The target is a putative bacterial 3-methyladenine DNA glycosylase.

Target sequence: MAPRLKPGFFKRDVLEVAPELLGKTLVRRFSDGRIERFTITETEAYRGTEDMACHASKGRTPRTEVMFREGGLIYVYLIYGMYWMLNIVTGFEYHPSAVLIRGIGNITGPGKVGRTLELDKSFYGEELYTSERLWVEDESNGNVMHTTHPRVGIEYAGDPWINKPWRFKIINPGL

Starting binder: MDDLLIRLGLLIELYQAGKLKDPDLAIKVVKKAEEKVETEEVSKRDKRDFKELVEASIKIFPEEFKQFEDLVKEYEREEQ

Predicted starting complex, target first:
């Protein structure tokens, strides 16, 4: 088994962290003791207060508070009572940024990711480097290739944010 | 389909908060989701979520979403 990613991995620019998460293994231990492992296949970066697509552009709120802490924290957000979005906080305190996990293994779609992982509000603020139920292992097979794309569903952010190539998709993922 | 349902859910939240008023944004998403149902295999779970999101949209914009009432009835029959 590969070692767990340490806090320092996440305490970097989100534009470095997001593509580097591709190909690493997301590990989930469920309450019944079942452990499942998924290759991270698609990520999306939200980069600080300057990024009009990032929730932090509207400031520090009870919802976004975790983004203003240090990298390596889980940020979960529920859309319309239906879909938990899994985000990983990156960067340093007071420099809010996060990576949205959009794909794991053969699962495509951030709503399906949250459902498959059985996420809920209790994951908010949990540390990936100490969690007993959700973490990332450094399973690198050398250089992982990826493509870049505009982010999905952020038309409200306007130019130049709608065209930033801050969605990262693995090429030829190994399952 | 996942991204379309998430987009629709987000739009509904914005409408309910009074932060967005243009129903055409949600109508476009609903039409795209309809096309996906017709051209791809869409799970029973996603169809149920879609129906629920369309029902919520009709409550917010009853006149503009009236055109989708038959879609809701069709998906209800499929659940039975």
């Amino acid at each position: 088994m590969a070692p767990r990613l340490k806090p320092g991995f996440f305490k970097r620019d989100v534009l470095e962290v997001a593509p580097e998460l591709l190909g690493k293994t997301l590990v989930r231990r469920f309450s019944d003791g079942r452990i499942e492992r998924f290759t991270i296949t698609e990520t999306e970066a939200y980069r600080g207060t300057e990024d009009m697509a990032c929730h932090a552009s509207k400031g520090r709120t009870p919802r976004t508070e975790v983004m203003f802490r240090e990298g390596g924290l889980i940020y979960v957000y529920l859309i319309y009572g239906m879909y938990w979005m899994l985000n990983i906080v990156t960067g340093f305190e007071y420099h809010p940024s996060a990576v949205l996990i959009r794909g794991i293994g053969n699962i495509t779609g951030p709503g399906k990711v949250g459902r498959t992982l059985e996420l809920d509000k209790s994951f908010y603020g949990e540390e990936l480097y100490t969690s007993e139920r959700l973490w990332v292992e450094d399973e690198s097979n050398g250089n992982v290739m990826h493509t870049t794309h505009p982010r999905v569903g952020i038309e409200y952010a306007g130019d130049p944010w709608i065209n930033k190539p801050w969605r990262f998709k693995i090429i030829n993922p190994g399952l | 389909m996942d991204d379309l349902l998430i987009r629709l859910g987000l739009l509904i939240e914005l409408y309910q908060a009074g932060k967005l008023k243009d129903p055409d944004l949600a109508i476009k998403v609903v039409k795209k989701a309809e096309e996906k149902v017709e051209t791809e295999e869409v799970s029973k779970r996603d169809k149920r979520d879609f129906k629920e999101l369309v029902e919520a949209s009709i409550k917010i914009f009853p006149e503009e979403f009236k055109q989708f009432e038959d879609l809701v009835k069709e998906y209800e029959r499929e659940e039975q």

Every structure here, and the effect of every edit, is inferred from a computer model's predictions rather than measured.

The starting binder serves as the template for the first design, which combines D3K, G9V and D46W. Binder D3 forms a salt bridge with target R102 and rests against target V152. G9 only grazes target I79 and Y80, as D46 does target K112 and R115. The design comes out far behind in the prediction, with no reliable placement on the target. Lysine would turn the attraction to R102 into repulsion, and valine may crowd a spot where glycine fits, but their effects cannot be separated.

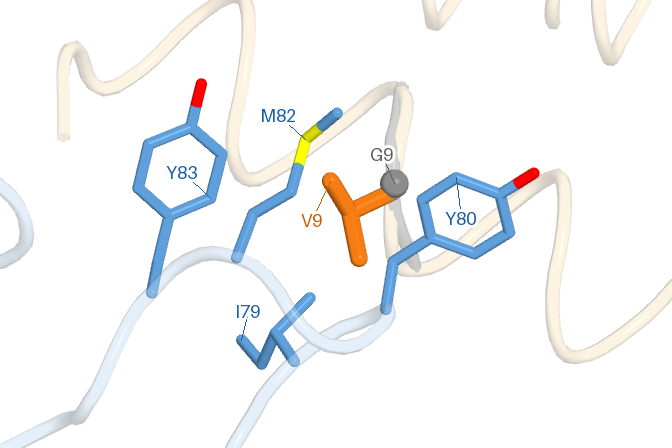
G9V overlaid on the template's pose near target I79, Y80, M82 and Y83, with the old residue gray, the new one orange and target residues blue. Only one of the repeated predictions is pictured each time, with dashes for its possible hydrogen bonds; only those that persist from model to model count as bonds in the text.

Next come D2A, E52V and L53Q. At the start of the binder's first helix, D2 hydrogen-bonds to the backbone of target G111 and K112. On the third helix, E52 and L53 lie against target M82, and L53 also meets target Y80. Predicted binding is sharply reduced, and the binder's position becomes uncertain. Alanine has no side chain atoms for hydrogen bonding, and glutamine puts a polar group on a greasy patch, so either could be responsible.

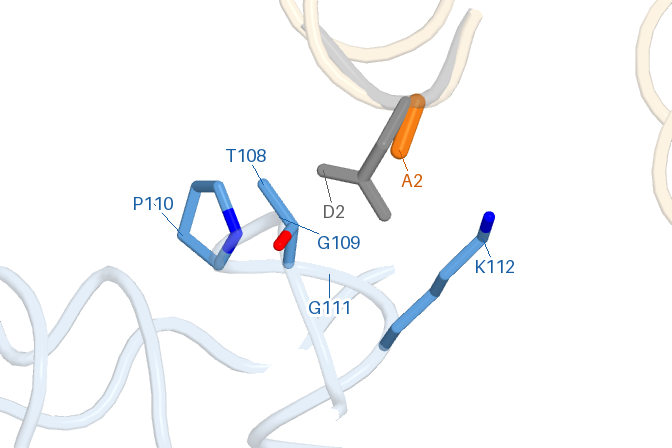
D2A overlaid on the template's pose beside target G109, P110, G111 and K112.

Another design makes D2R, D3E and Q16E. The two aspartates hold the target's backbone and its R102, respectively, while binder Q16 just brushes target Y80. The calculation strongly disfavors this set and finds no convincing arrangement. Backbone NH groups at the start of a helix, where target G111 and K112 sit, generally suit a small acid much better than arginine. D3E keeps its charge, though the extra length may fit poorly.

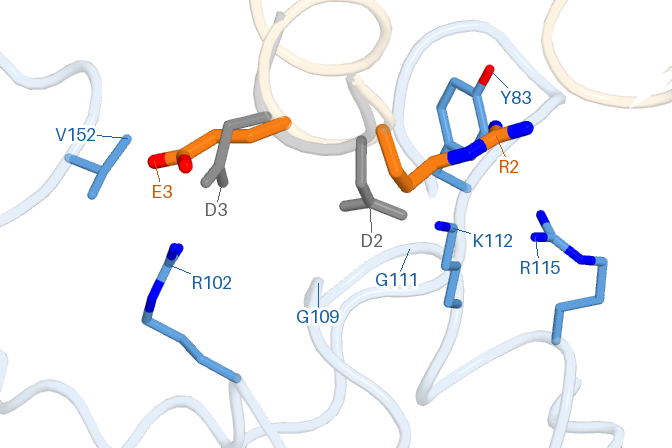
D2R and D3E overlaid on the template's pose, with target R102, G111, K112 and V152.

L5G and L10A shorten two leucines on the first helix. L5 leans on target Y83, and L10 makes glancing contact with target I79. The pair is predicted to destabilize the complex severely, leaving no trustworthy contacts to inspect. Glycine is a plausible culprit, since it both removes the packing against the tyrosine ring and tends to loosen helices.

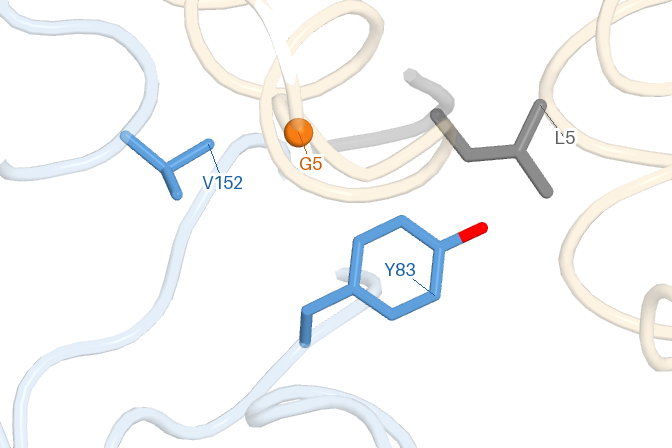
L5G overlaid on the template's pose near target Y83 and V152.

I12W and E52D alter residues that sit against target Y80 and M82, respectively. This design falls far behind the template in the prediction. W12 still meets Y80, while the shorter D52 loses M82 and only skims Y80. The lost packing may matter, or the bulky tryptophan may sit less comfortably than isoleucine.

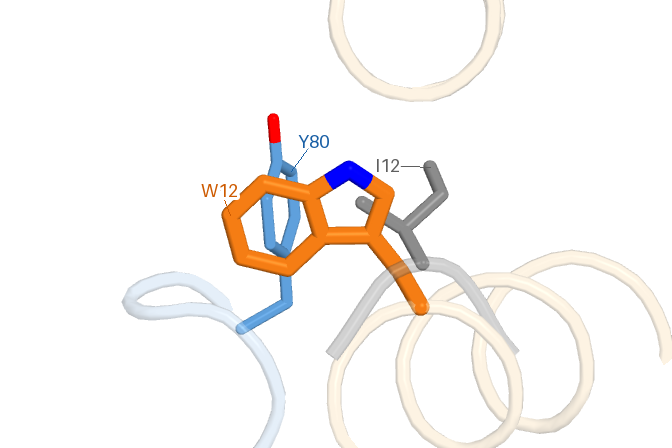
I12W beside target Y80.

The next design pairs R7L with D49G. Binder R7 makes a salt bridge with target E155, and D49 both touches and hydrogen-bonds to target Y83. Predicted binding drops steeply, and no dependable complex emerges. Neither new residue can make the old polar interaction, and glycine may also weaken the third helix.

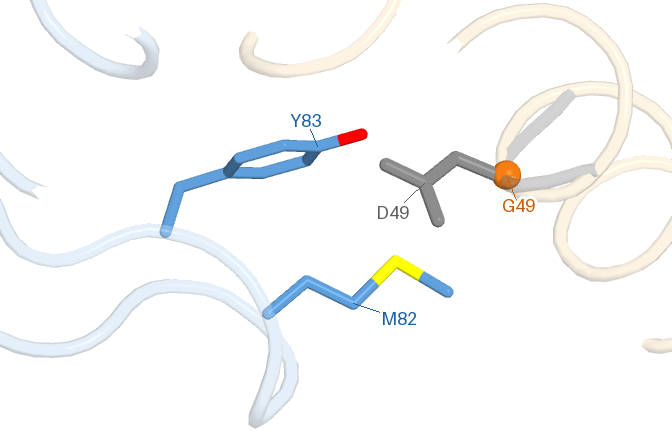
D49G overlaid on the template's pose next to target M82 and Y83.

R7E and L10Q change the arginine that pairs with target E155 and the leucine at the edge of target I79. Predicted binding is improved, and this design becomes the template. E7 lies against target G153, despite the like charge of E155 nearby, and Q10 settles onto I79. Contacts also appear elsewhere: binder E13 forms a salt bridge with target R63, L14 reaches target Y156, and L25 meets target E155. Together the edits may let the binder seat itself a little differently, gaining more than the old salt bridge provides.

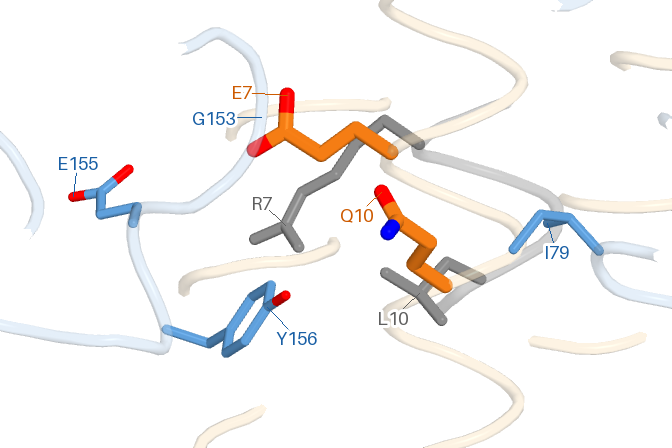
R7E and L10Q among target I79, G153, E155 and Y156.

On this template, D2S and L14D replace the aspartate that grips the backbone of target G111 and K112 and the leucine on target Y156. The result is heavily disfavored by the calculation, which cannot place the binder with confidence. Serine may be a weak substitute for a charged hydrogen-bond acceptor, and aspartate is a poor partner for an aromatic face. All three designs that replace D2 fare badly, though each carries other edits.

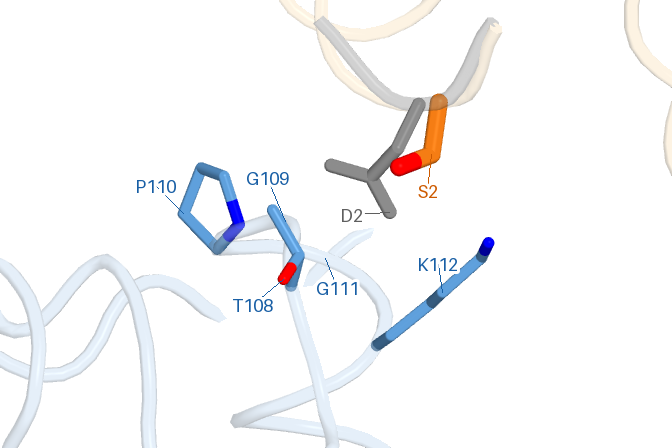
D2S overlaid on the template's pose along target T108 through K112.

I6R, L25W and L53V involve three helices. Binder I6 nestles among target Y83, M85 and P110, L25 lies against target E155 and Y156, and L53 covers target Y80 and M82. A large loss of binding is predicted. R6 hydrogen-bonds to target Y46 and the backbone of target V152, but gives up Y83 and comes close to the positive target R102. W25 loses Y156, while V53 keeps both partners. The new hydrogen bonds probably cannot repay the cost of putting a charge in a largely hydrophobic pocket.

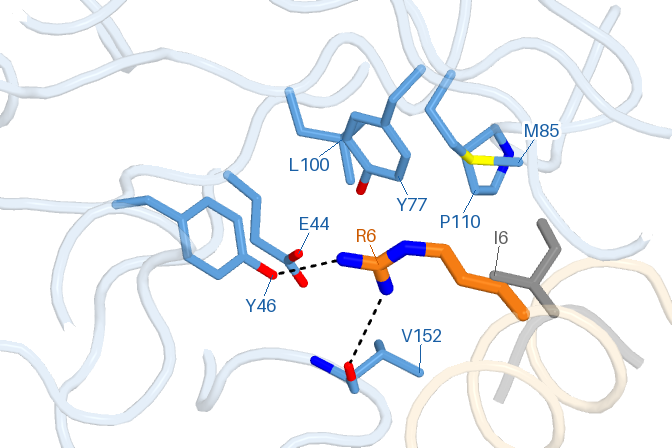
I6R with target Y46, M85, P110 and V152.

The following design carries I6S, E13L and D49Y. I6 occupies that same pocket. Binder E13 pairs with target R63, lies along target I79 and Y80, and hydrogen-bonds to the Y80 backbone, while D49 engages target M82 and Y83. These edits are predicted to destabilize the complex greatly, and its geometry is left unresolved. Serine probably underfills the pocket, leucine cannot make glutamate's polar contacts, and tyrosine may be too large at position 49.

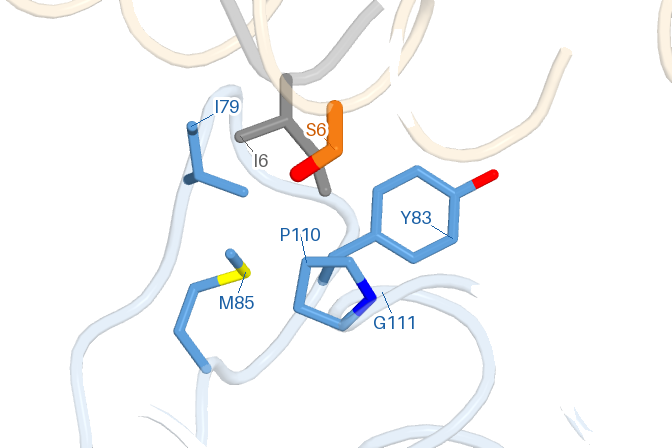
I6S with target I79, Y83, M85 and P110.

I6V, L14M and K19E change the pocket isoleucine, the leucine on target Y156, and a loop lysine with no lasting target contact. The design comes out ahead in the prediction, and all three edits pass into the template. V6 keeps target Y83 and M85 while letting go of P110, M14 stays on Y156, and E19 forms a new salt bridge with target K58. Binder E7 also no longer sits close to target E155. The new charge pair is an appealing explanation, although no design tests it alone.

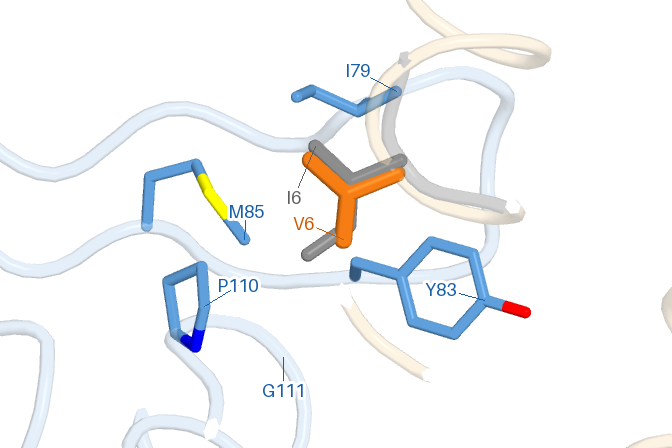
I6V with target I79, Y83, M85 and P110.

Next are E7K, L11V and K28L. In the template, E7 touches target G153, L11 grazes target Y156, and K28 forms a salt bridge with target E155. Predicted binding is greatly reduced. K7 keeps G153 and pairs with E155, but neither V11 nor L28 holds on to the target. E155 may be better served from the binder's second helix than from position 7.

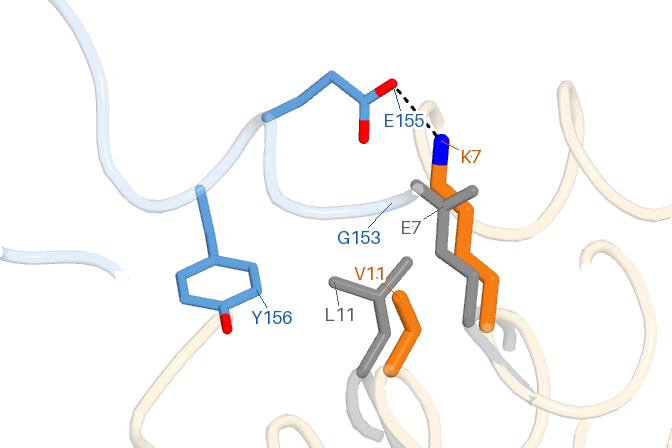
E7K and L11V near target G153, E155 and Y156.

V6I and E7R restore two starting residues, replacing the valine on target Y83 and M85 and the glutamate on target G153. The calculation disfavors the reversal. I6 adds contacts with target I79 and P110, and R7 regains its salt bridge with target E155. However, binder E13 loses its bridge to target R63, L20 leaves target Y156, and L25 leaves E155. This supports the idea that arginine at position 7 buys a local contact at the expense of the wider fit.

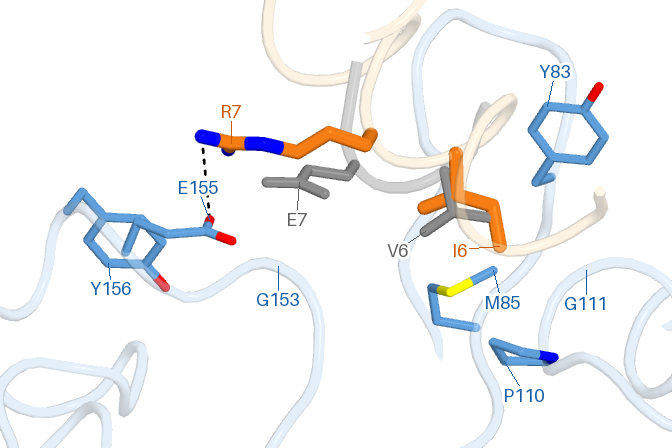
V6I and E7R with target Y83, M85, P110, G153 and E155.

E13Y and L53E both edit neighbors of target Y80. Binder E13 bonds to its backbone and pairs with target R63, while L53 rests on Y80 and target M82. In the prediction this design trails by a wide margin, with no settled binding position. Tyrosine cannot keep the salt bridge, and glutamate brings charge onto a hydrophobic surface, echoing the earlier design with L53Q.

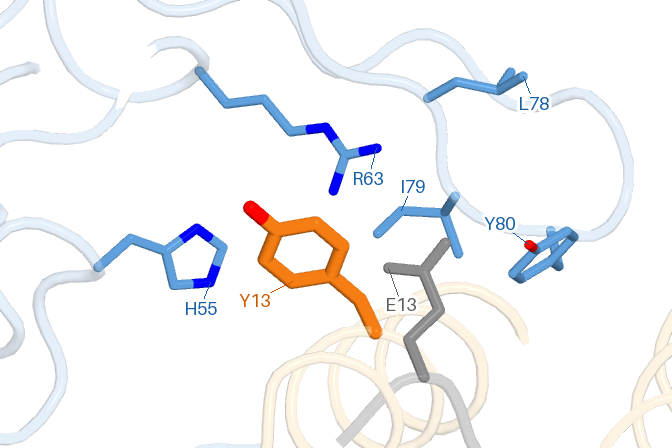
E13Y near target R63, I79 and Y80.

Q10R, K31E and D49H come next. Binder Q10 now lies against target Y156, K31 has no consistent target partner, and D49 touches target M82 and hydrogen-bonds to target Y83. Predicted binding is essentially unchanged, so the template stays. R10 keeps Y156 and adds target I79 and a hydrogen bond to the backbone of target G153, while H49 reproduces the aspartate's contacts. Histidine seems an adequate stand-in, but the contacts do not explain why the additions bring no gain.

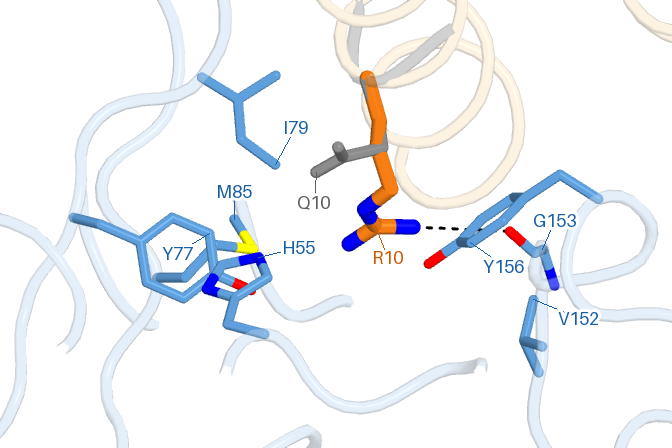
Q10R with target I79, V152, G153 and Y156.

V6I, E13M and E52I replace the pocket valine, the glutamate that binds target R63 and the Y80 backbone, and the glutamate on target M82. The design comes out about level in the prediction and is not carried forward. I6 adds target P110, M13 stays against target I79 and Y80 without the polar bonds, and I52 keeps M82. Packing may therefore matter more than charge at positions 13 and 52, unless gains and losses cancel. Isoleucine's acceptability here also points to E7R as the likelier problem in the earlier reversal.

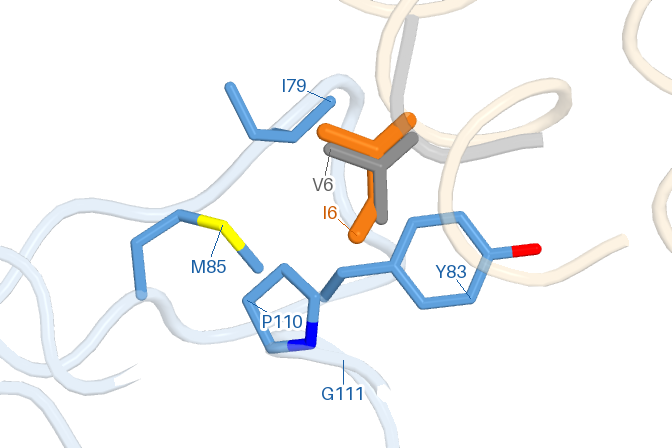
V6I with target I79, Y83, M85 and P110.

The best design overall in these predictions carries I6V, R7E, L10Q, L14M and K19E: MDDLLVELGQLIEMYQAGELKDPDLAIKVVKKAEEKVETEEVSKRDKRDFKELVEASIKIFPEEFKQFEDLVKEYEREEQ

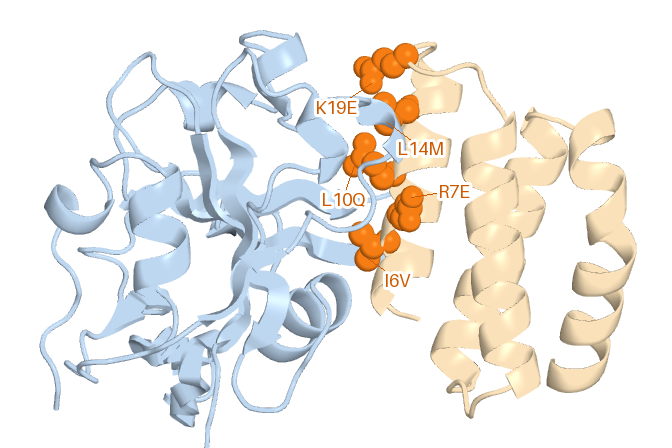
The final complex, with the target pale blue, the binder pale orange and side chains that differ from the start as orange spheres.

Because every design changes several residues, the preferences of single positions remain inferences. The predictions favor keeping aspartate at binder positions 2 and 3, one for the backbone of target G111 and K112 and the other for target R102. They also favor hydrophobic cover across target Y80, M82, Y83 and M85, supplied by binder L5, I12, L53 and A56 and by valine or isoleucine at position 6. Position 49 suits a side chain that hydrogen-bonds to target Y83, such as aspartate or histidine. Position 13 suits a long, flexible one, glutamate or methionine, along target I79 and Y80.

The favored designs extend this core with glutamate at position 7 against target G153, glutamine at 10 and leucine or methionine at 14 near target Y156. The best also has binder E19 facing target K58 and binder K28 facing target E155. The predictions argue against a positive charge at position 7, even when it makes a salt bridge, as well as polar or charged residues at 6 and 53, an acid at 14, glycine at 5 or 49, and large aromatics at 12, 13 or 49.